The target, a collagen alpha-1(XIV) chain-like protein from Euteleosteomorpha, possibly a single domain of it: MLSTEQIRWCLWAPLVLLALVSSFPSKAQGQVPAPRRLRFKVLSPSKLLASWKEPKGDFDSYLFLYNSIPGGQQREIIVSKSDTKVLITDYNPSKDYTVNVIAVSGSEQSRPLQGRHKG

The starting binder, a nanobody: QVQLQESGGGLVMTGGSLRLSCAVSGRTSRISSLAWFRQAPGKEREFVSGMYAYLPFTYSADSVKDRFTISRDKTKNTVYLQMNSLKPEDTAVYYCAAQEPRRERNLTAPEEFDYWGQGTQVTVSS

Structure prediction before any mutation:
């Protein structure tokens, strides 16, 4: 069932104010607080630690998304609300990484907290 | 218990466009992501474009990201691949695939996908 994810993308741009009127169901309000202050630390040639601060407010869990460039794999890790870090164990120091951390509550999601780490 | 059926393939000239469709049926609540893969003769199956079932994120292989767009019709359980500016190297059998939820997963690795369609041929001629 592919029903809910497109609503949030339609509401992010400068048109969000107008689109909020037209899609004012609870899932379109985007009230999930975002994580903050994404940071990276290289622990070894194969391990990269990503960490962030917990959102201010209620949420259920995180989605931690990352991809590497070049060769662009897309990976996902579901993270408990009690955690604020992920250890990437397939780290390759010759690649650049893009990370998105998203707080989730029910069917709603926060803005992504995005960061890049250059190898 | 999830079935995927591709359609929309065919012959098209270089520079042309096609839209592939993937009808999704069965226990669709078990699906957390959907993707298109392709396989040319004598080559391994490769990732093309994918999307989450529950996030508005899409992602595409570097070679197609400015030409192909994955999308869905939220009312019909159908996923699309809009292919523009087609090149002969895009000739392949295109597969729709779906993943069940996992705590950790690779959304671009074909061996981590649980359900596959039969494939549809796309041929791009000069």
């Amino acid at each position: 069932m592919l029903s809910t994810e497109q609503i949030r993308w339609c509401l992010w741009a400068p048109l969000v104010l107008l689109a909020l009127v037209s899609s004012f169901p609870s899932k379109a309000q985007g009230q999930v607080p975002a994580p903050r202050r994404l940071r990276f630390k290289v622990l070894s040639p194969s391990k990269l630690l990503a960490s962030w601060k917990e959102p201010k407010g209620d949420f259920d869990s995180y989605l931690f998304l990352y991809n590497s460039i070049p060769g662009g794999q897309q990976r996902e890790i579901i993270v408990s609300k009690s955690d604020t870090k992920v250890l990437i164990t397939d780290y390759n120091p010759s690649k650049d990484y893009t990370v998105n951390v998203i707080a989730v509550s029910g069917s709603e999601q926060s803005r992504p907290l995005q960061g890049r780490h250059k190898g | 218990q999830v079935q995927l059926q591709e359609s929309g393939g065919g012959l098209v000239m270089t520079g042309g466009s096609l839209r592939l469709s993937c009808a999704v049926s069965g226990r669709t609540s078990r699906i957390s992501s959907l993707a298109w893969f392709r396989q040319a003769p004598g080559k391994e199956r490769e990732f093309v474009s994918g999307m989450y079932a529950y996030l508005p994120f899409t992602y595409s292989a570097d070679s197609v990201k400015d030409r192909f767009t994955i999308s869905r019709d939220k009312t019909k359980n159908t996923v699309y691949l809009q292919m523009n500016s087609l090149k002969p190297e895009d000739t392949a059998v295109y597969y729709c695939a779906a993943q069940e939820p996992r705590r950790e997963r690779n959304l671009t690795a074909p061996e981590e996908f649980d359900y596959w369609g039969q494939g549809t041929q796309v041929t791009v001629s000069s």

The site is a patch of strands and adjoining loops. The binder's CDR3 pairs backbone to backbone with target Gln74, Glu76 and Ile78, while its CDR2 rests against target Leu63, Leu65 and Ile102. Numbering runs sequentially along each chain, not by an antibody scheme, and every edit is to the binder. All structures and outcomes here are computed, and none rests on a binding measurement. The best design so far is called the incumbent.

Round 1. What do T28S, Y52D and Y59S do together? Thr28 in CDR1 has no steady contact. In CDR2, Tyr52 lies against target Leu65 and Glu76, and Tyr59 against target Gln74.

Result: A large predicted loss, with no reliable pose. Two rings are gone, and Asp52 would put negative charge beside target Glu76. Either could be responsible.

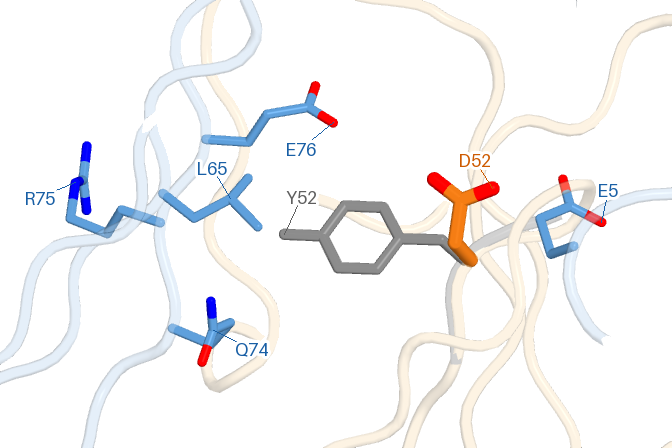
Y52D on the earlier pose near target Leu65 and Glu76, with the old side chain gray, the new one orange and target residues blue. The close-ups each come from a single predicted structure, whose polar contacts are dashed; the text counts only contacts that most of the models share.

Round 2. What if Y52D comes with Y59L and L107V? Besides the two tyrosines, this changes CDR3's Leu107, which pairs with target Gln74's backbone and touches target Gln74, Arg75 and Glu76.

Result: The variant ranks far worse and cannot be placed confidently. Leucine at 59 does not rescue it, and Asp52 remains a suspect.

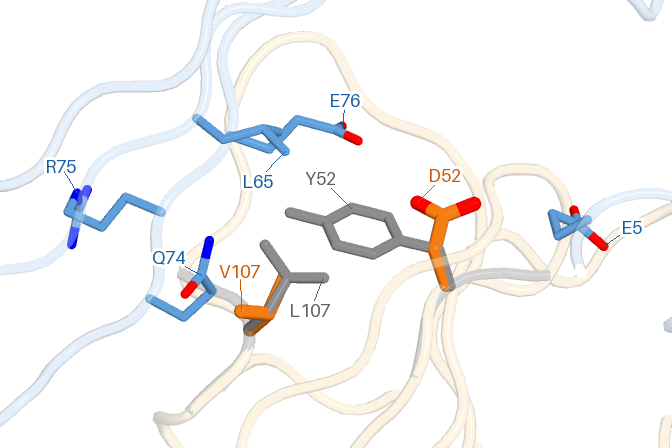
Y52D and L107V on the earlier pose, by target Leu65, Gln74 and Glu76.

Round 3. How does CDR2 take Y54N and P56D? Tyr54 hydrogen-bonds to target Glu76, and Pro56 grazes target Gln109.

Result: The prediction is essentially unchanged, so the incumbent stays. Asn54 only brushes target Gln109, and Asp56 has no steady partner. The tyrosine's hydrogen bond seems dispensable.

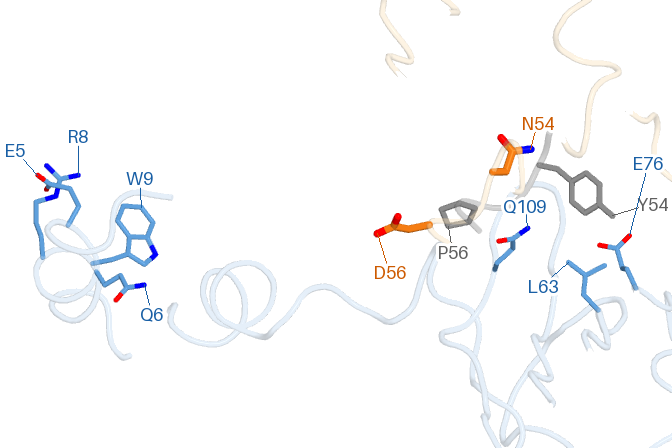
Y54N and P56D near target Leu63, Glu76 and Gln109.

Round 4. What follows from L55G and R102K? Leu55 rests on target Leu63 and Gln109, while Arg102 in CDR3 skims target Glu76 and Ile78.

Result: This design comes out ahead in the prediction and becomes the incumbent. Gly55 just reaches target Gln109, and Lys102 keeps the same faint contacts. The pose shifts: Tyr54 meets target Ser107, Phe57 leaves target Pro112, and Thr108 leaves target Gln73. Glycine may let CDR2 settle differently, though neither edit is tested alone.

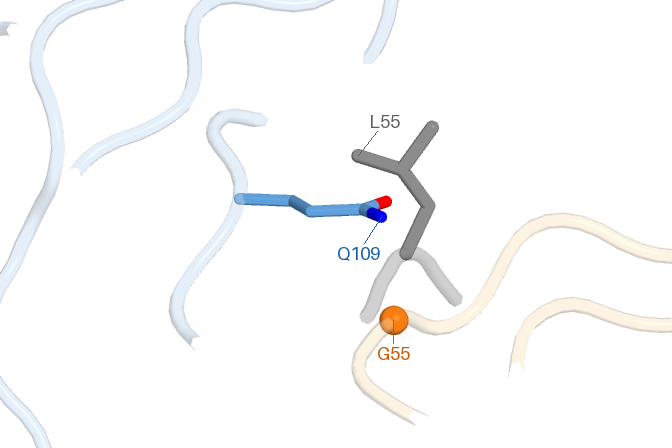
L55G beside target Gln109, with the old binder laid onto the new pose.

Round 5. What about Y54I with Y59S? Tyr54 now leans on target Ser107, and Tyr59 still on target Gln74.

Result: The pair is expected to hurt badly, and no dependable pose emerges. Since position 54 has already tolerated losing its ring, suspicion leans toward Y59S, although branched isoleucine could also fit poorly.

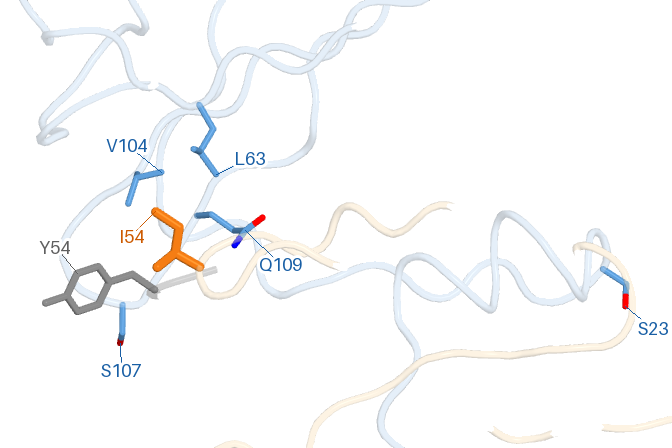
Y54I near target Leu63, Ser107 and Gln109.

Round 6. Where do Y52W, G55S and R105G lead? Tyr52 now touches target Leu63, Leu65 and Glu76, hydrogen-bonding to the last. Gly55 grazes target Gln109. Arg105 holds target Glu76 through backbone pairing, packing and a salt bridge.

Result: By the model, the variant is far less likely to bind, and its pose is uncertain. Glycine cannot form the salt bridge and may loosen the paired backbone, while tryptophan may crowd position 52.

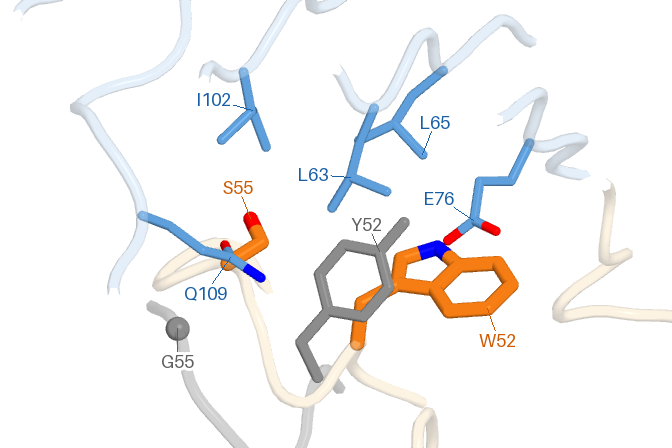
Y52W and G55S on the earlier pose, near target Leu63, Glu76 and Gln109.

Round 7. How do Y52R, Y54N and N106S fare? Tyr52 spans target Leu63, Leu65 and Glu76, and Tyr54 touches target Ser107. Asn106 hydrogen-bonds to target Gln73 and lies against it and target Arg75.

Result: A predicted gain, and all three edits carry forward. In a shifted pose, Arg52 packs against target Leu63 and forms a salt bridge with target Glu76. Asn54's backbone hydrogen-bonds to target Gln109, and Ser106 keeps the bond to target Gln73. Complementary charge may contribute, but the credit belongs to the set.

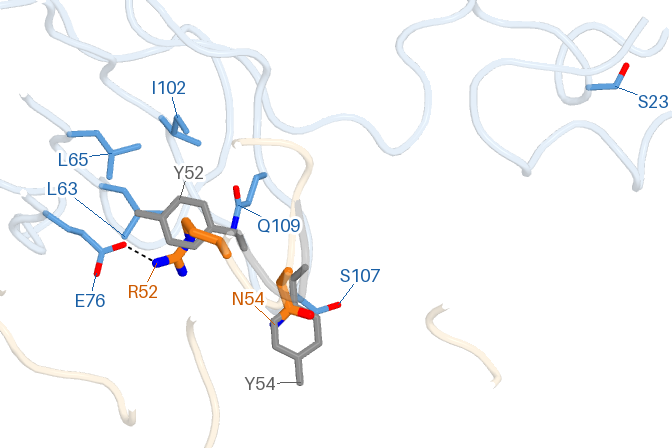
Y52R and Y54N near target Leu63, Glu76 and Gln109.

Round 8. What happens with F57S and K102I? Phe57 in CDR2 covers target Leu65, Gln74, Asn100 and Ile102, whereas Lys102 hardly reaches target Glu76 and Ile78.

Result: The design falls far behind in the prediction, without a convincing pose. Small, polar serine probably cannot replace a ring on this largely hydrophobic patch.

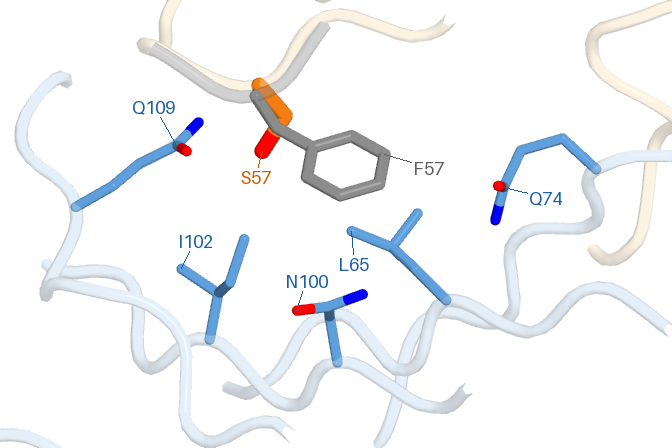
F57S on the earlier pose, by target Leu65, Asn100 and Ile102.

Round 9. And R52K, Y59R and S106T? Arg52 contacts target Leu63 and Glu76, Tyr59 rests on target Gln74, and Ser106 hydrogen-bonds to target Gln73.

Result: It ranks much worse, and the model settles on no pose. Two edits are chemically mild, which points tentatively to the loss of Tyr59, though lysine may not reproduce arginine's geometry.

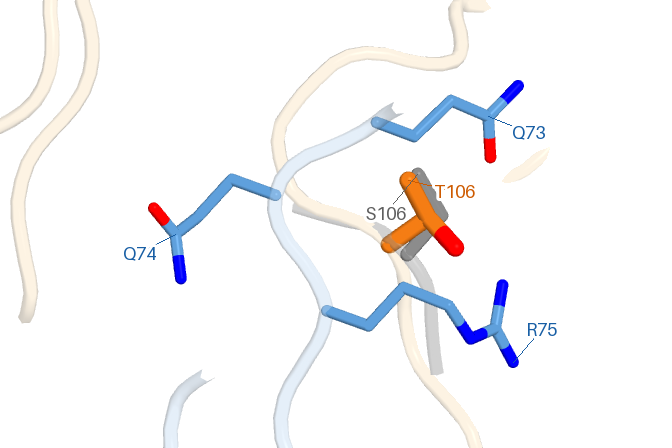
S106T on the earlier pose, beside target Gln73, Gln74 and Arg75.

Round 10. What do R105K and S106T change? Arg105 has its backbone pairing and salt bridge with target Glu76, and Ser106 its bond to target Gln73.

Result: The ranking hardly moves, and the incumbent stands. Lys105 preserves arginine's contacts. Thr106 packs against target Gln73 and Arg75 and hydrogen-bonds to the latter instead. Both positions appear to accept close relatives.

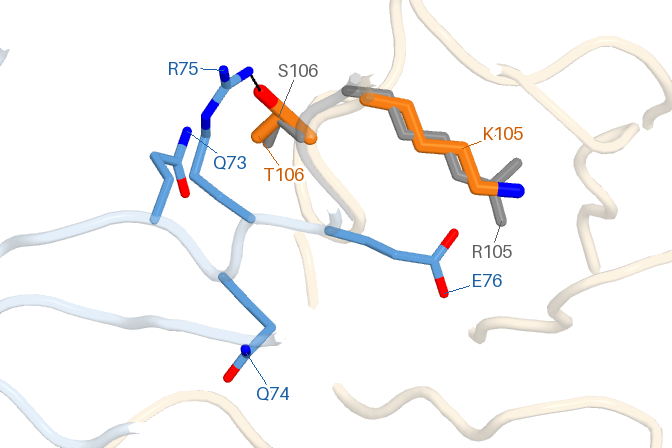
R105K and S106T along target Gln73, Arg75 and Glu76.

Round 11. Suppose R105K comes with R103Y instead? Arg103 pairs with the backbone of target Ile78, and Arg105 engages target Glu76 as before.

Result: A predicted loss. Tyr103 keeps the pairing and adds packing on target Ile78, while Lys105 keeps the salt bridge. The previous round makes R103Y the likelier cause, but the contacts do not explain why.

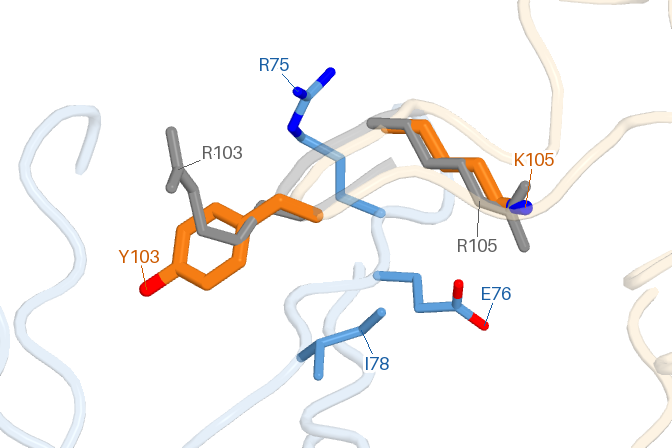
R103Y and R105K near target Glu76 and Ile78.

Round 12. How about K102A and R105L? Lys102 skims target Glu76 and Ile78, and Arg105 is salt-bridged to target Glu76.

Result: These edits are expected to hurt greatly. Ala102 only grazes target Ile78. Leu105 retains the backbone pairing but loses both packing and salt bridge. Removing two positive charges near target Glu76 is the likely cost.

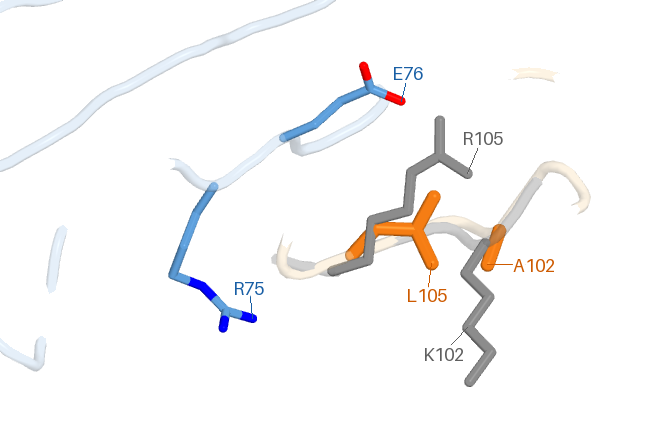
K102A and R105L, with target Arg75 and Glu76.

Round 13. What comes of E104V and L107H? Glu104 lies against target Ile77. Leu107 pairs with target Gln74 and rests on it and target Glu76.

Result: The variant ranks far worse, with no trustworthy pose. Valine might seem suited to an isoleucine neighbor, but either its branching or the polar ring at 107 may disturb CDR3.

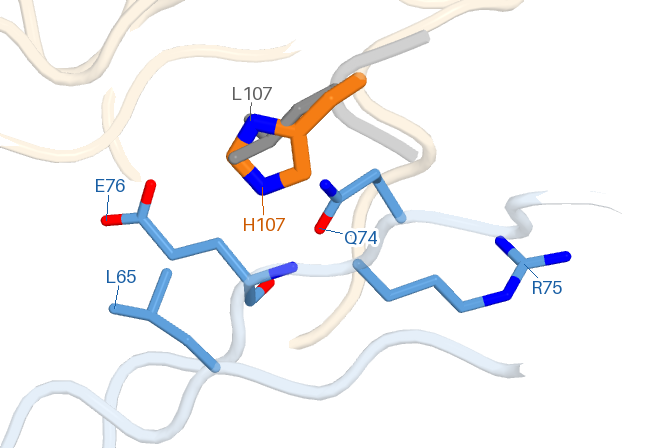
L107H near target Leu65, Gln74 and Glu76.

Round 14. What is the effect of P56R with L107I? Pro56 brushes target Gln109, and Leu107 sits against target Gln74 and Glu76.

Result: A large loss in the prediction. Arg56 finds no steady contact, and Ile107 keeps leucine's. Ser106 gains packing on target Gln73, but Phe57 loses it on target Gln74, as does Arg105 on target Glu76. Isoleucine's different branching may unsettle its neighbors, though P56R could share the blame.

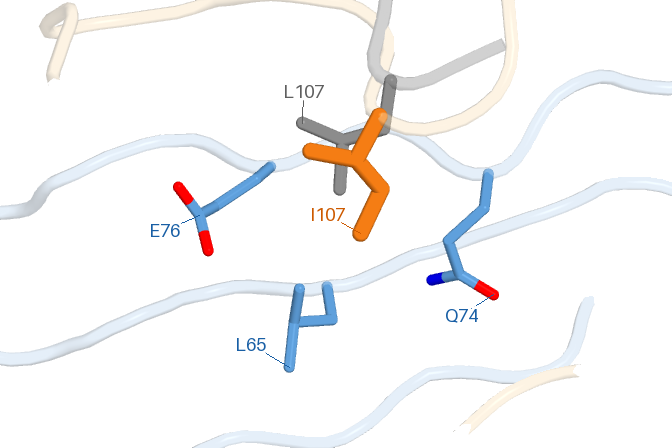
L107I beside target Leu65, Gln74 and Glu76.

Round 15. Where do L107N and T108I leave the design? Leu107 touches target Gln74 and Glu76, while Thr108 packs against target Gln74 and hydrogen-bonds to its backbone.

Result: It comes out behind in the prediction. Asn107 keeps the pairing but leaves target Glu76, and Ile108, lacking a hydroxyl, only packs. Ser106 loses its bond to target Gln73, and Phe57 trades target Gln74 for Pro112. The missing hydrogen bonds plausibly weaken this end of CDR3.

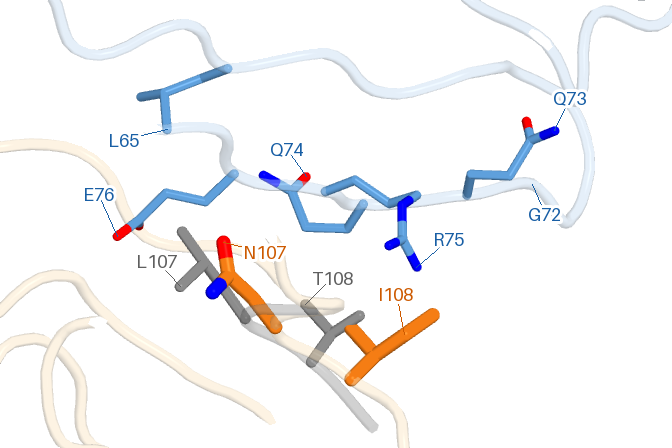
L107N and T108I near target Gln73, Gln74 and Glu76.

Round 16. What do R52N and F57S bring? Arg52 contacts target Leu63 and Glu76, and Phe57 covers target Leu65, Gln74, Asn100 and Ile102.

Result: Binding is far less likely, by the model. Asn52 and Ser57 barely reach the surface, and a new salt bridge from binder Glu112 to target Arg75 does not compensate. Both replacements seem too short for this face.

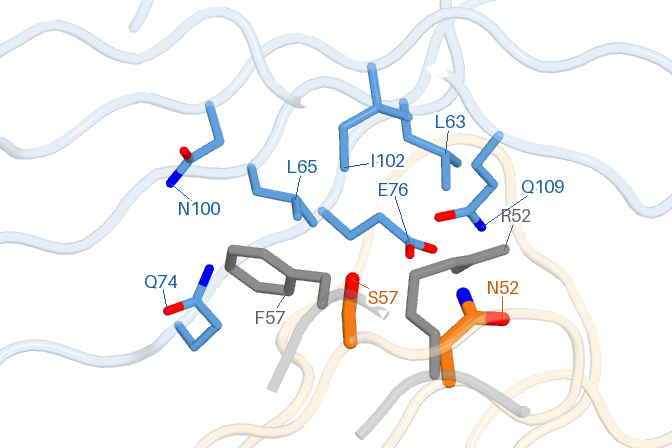
R52N and F57S near target Leu63, Leu65, Glu76 and Ile102.

Round 17. How do S33F and R52Y fare? Ser33 in CDR1 has no steady contact, while Arg52 packs against target Leu63 and is salt-bridged to target Glu76.

Result: The design ranks better and takes over as incumbent. Tyr52 spreads across target Leu63, Leu65, Glu76 and Gln109 and hydrogen-bonds to Glu76. Tyr59 gains a hydrogen bond to target Asn67, and Phe57 moves from target Gln74 to Pro112. Broader packing may outweigh the lost salt bridge. Phe33 makes no steady contact, but could help indirectly by supporting the loops.

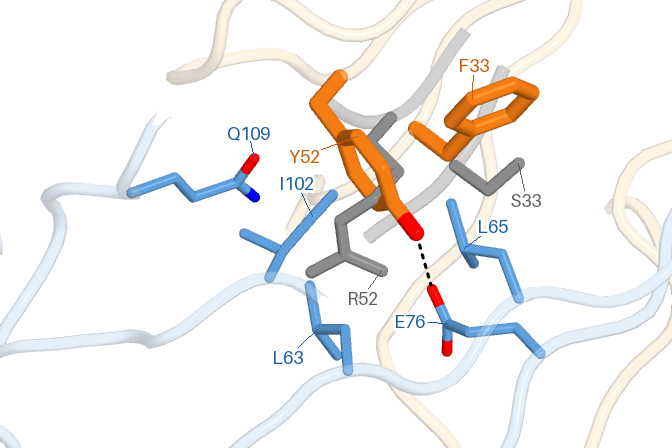
R52Y and S33F, with target Leu63, Leu65, Glu76 and Gln109.

Round 18. What about L107F and E112N? Leu107 still sits against target Gln74 and Glu76, and Glu112 in CDR3 just reaches target Arg75.

Result: A large predicted loss, with no credible pose. Phenylalanine may be too bulky here, and losing the acid near target Arg75 may add to the cost.

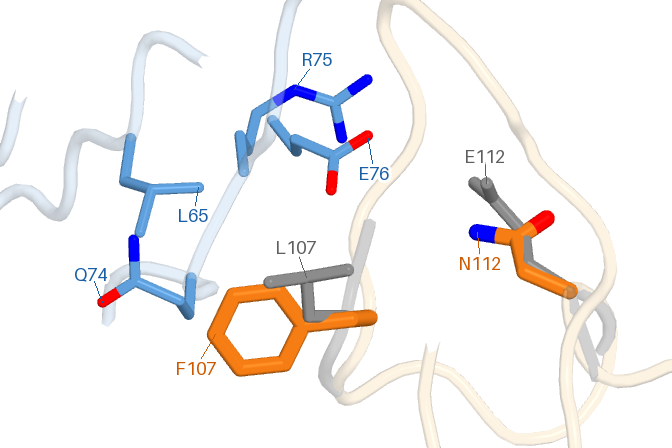
L107F and E112N on the earlier pose, near target Gln74, Arg75 and Glu76.

The best design overall is that of round 17: QVQLQESGGGLVMTGGSLRLSCAVSGRTSRISFLAWFRQAPGKEREFVSGMYANGPFTYSADSVKDRFTISRDKTKNTVYLQMNSLKPEDTAVYYCAAQEPKRERSLTAPEEFDYWGQGTQVTVSS

It carries S33F, Y54N, L55G, R102K and N106S, with tyrosine restored at 52. It ranks far better than the start, and its predicted interface is confident.

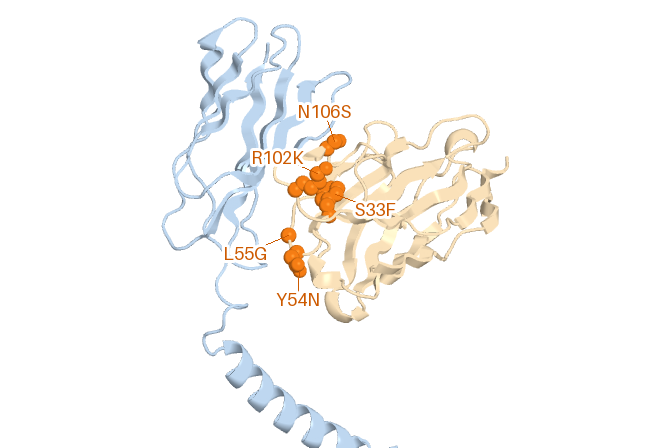
The final complex, with the target pale blue, the binder pale orange and side chains that differ from the start as orange spheres.

What does this target want from a binder? The predictions favor a CDR3 whose positions 103, 105 and 107 pair with the backbone of target Ile78, Glu76 and Gln74. They favor arginine at 103, arginine or lysine at 105 for the salt bridge, a small polar residue at 106, leucine at 107 and threonine's hydroxyl at 108. In CDR2 they favor Tyr52 over target Leu63, Leu65 and Glu76, with arginine a workable alternative, Phe57 over target Leu65 and Ile102, and Tyr59 by target Asn67 and Gln74. Positions 54 and 55 need little bulk.

The changes to avoid are acidic or short residues at 52, removing the rings at 57 or 59, losing the charge at 105 and replacing Leu107. Each of these came alongside other edits, so the evidence is firmest where different combinations give the same predicted loss.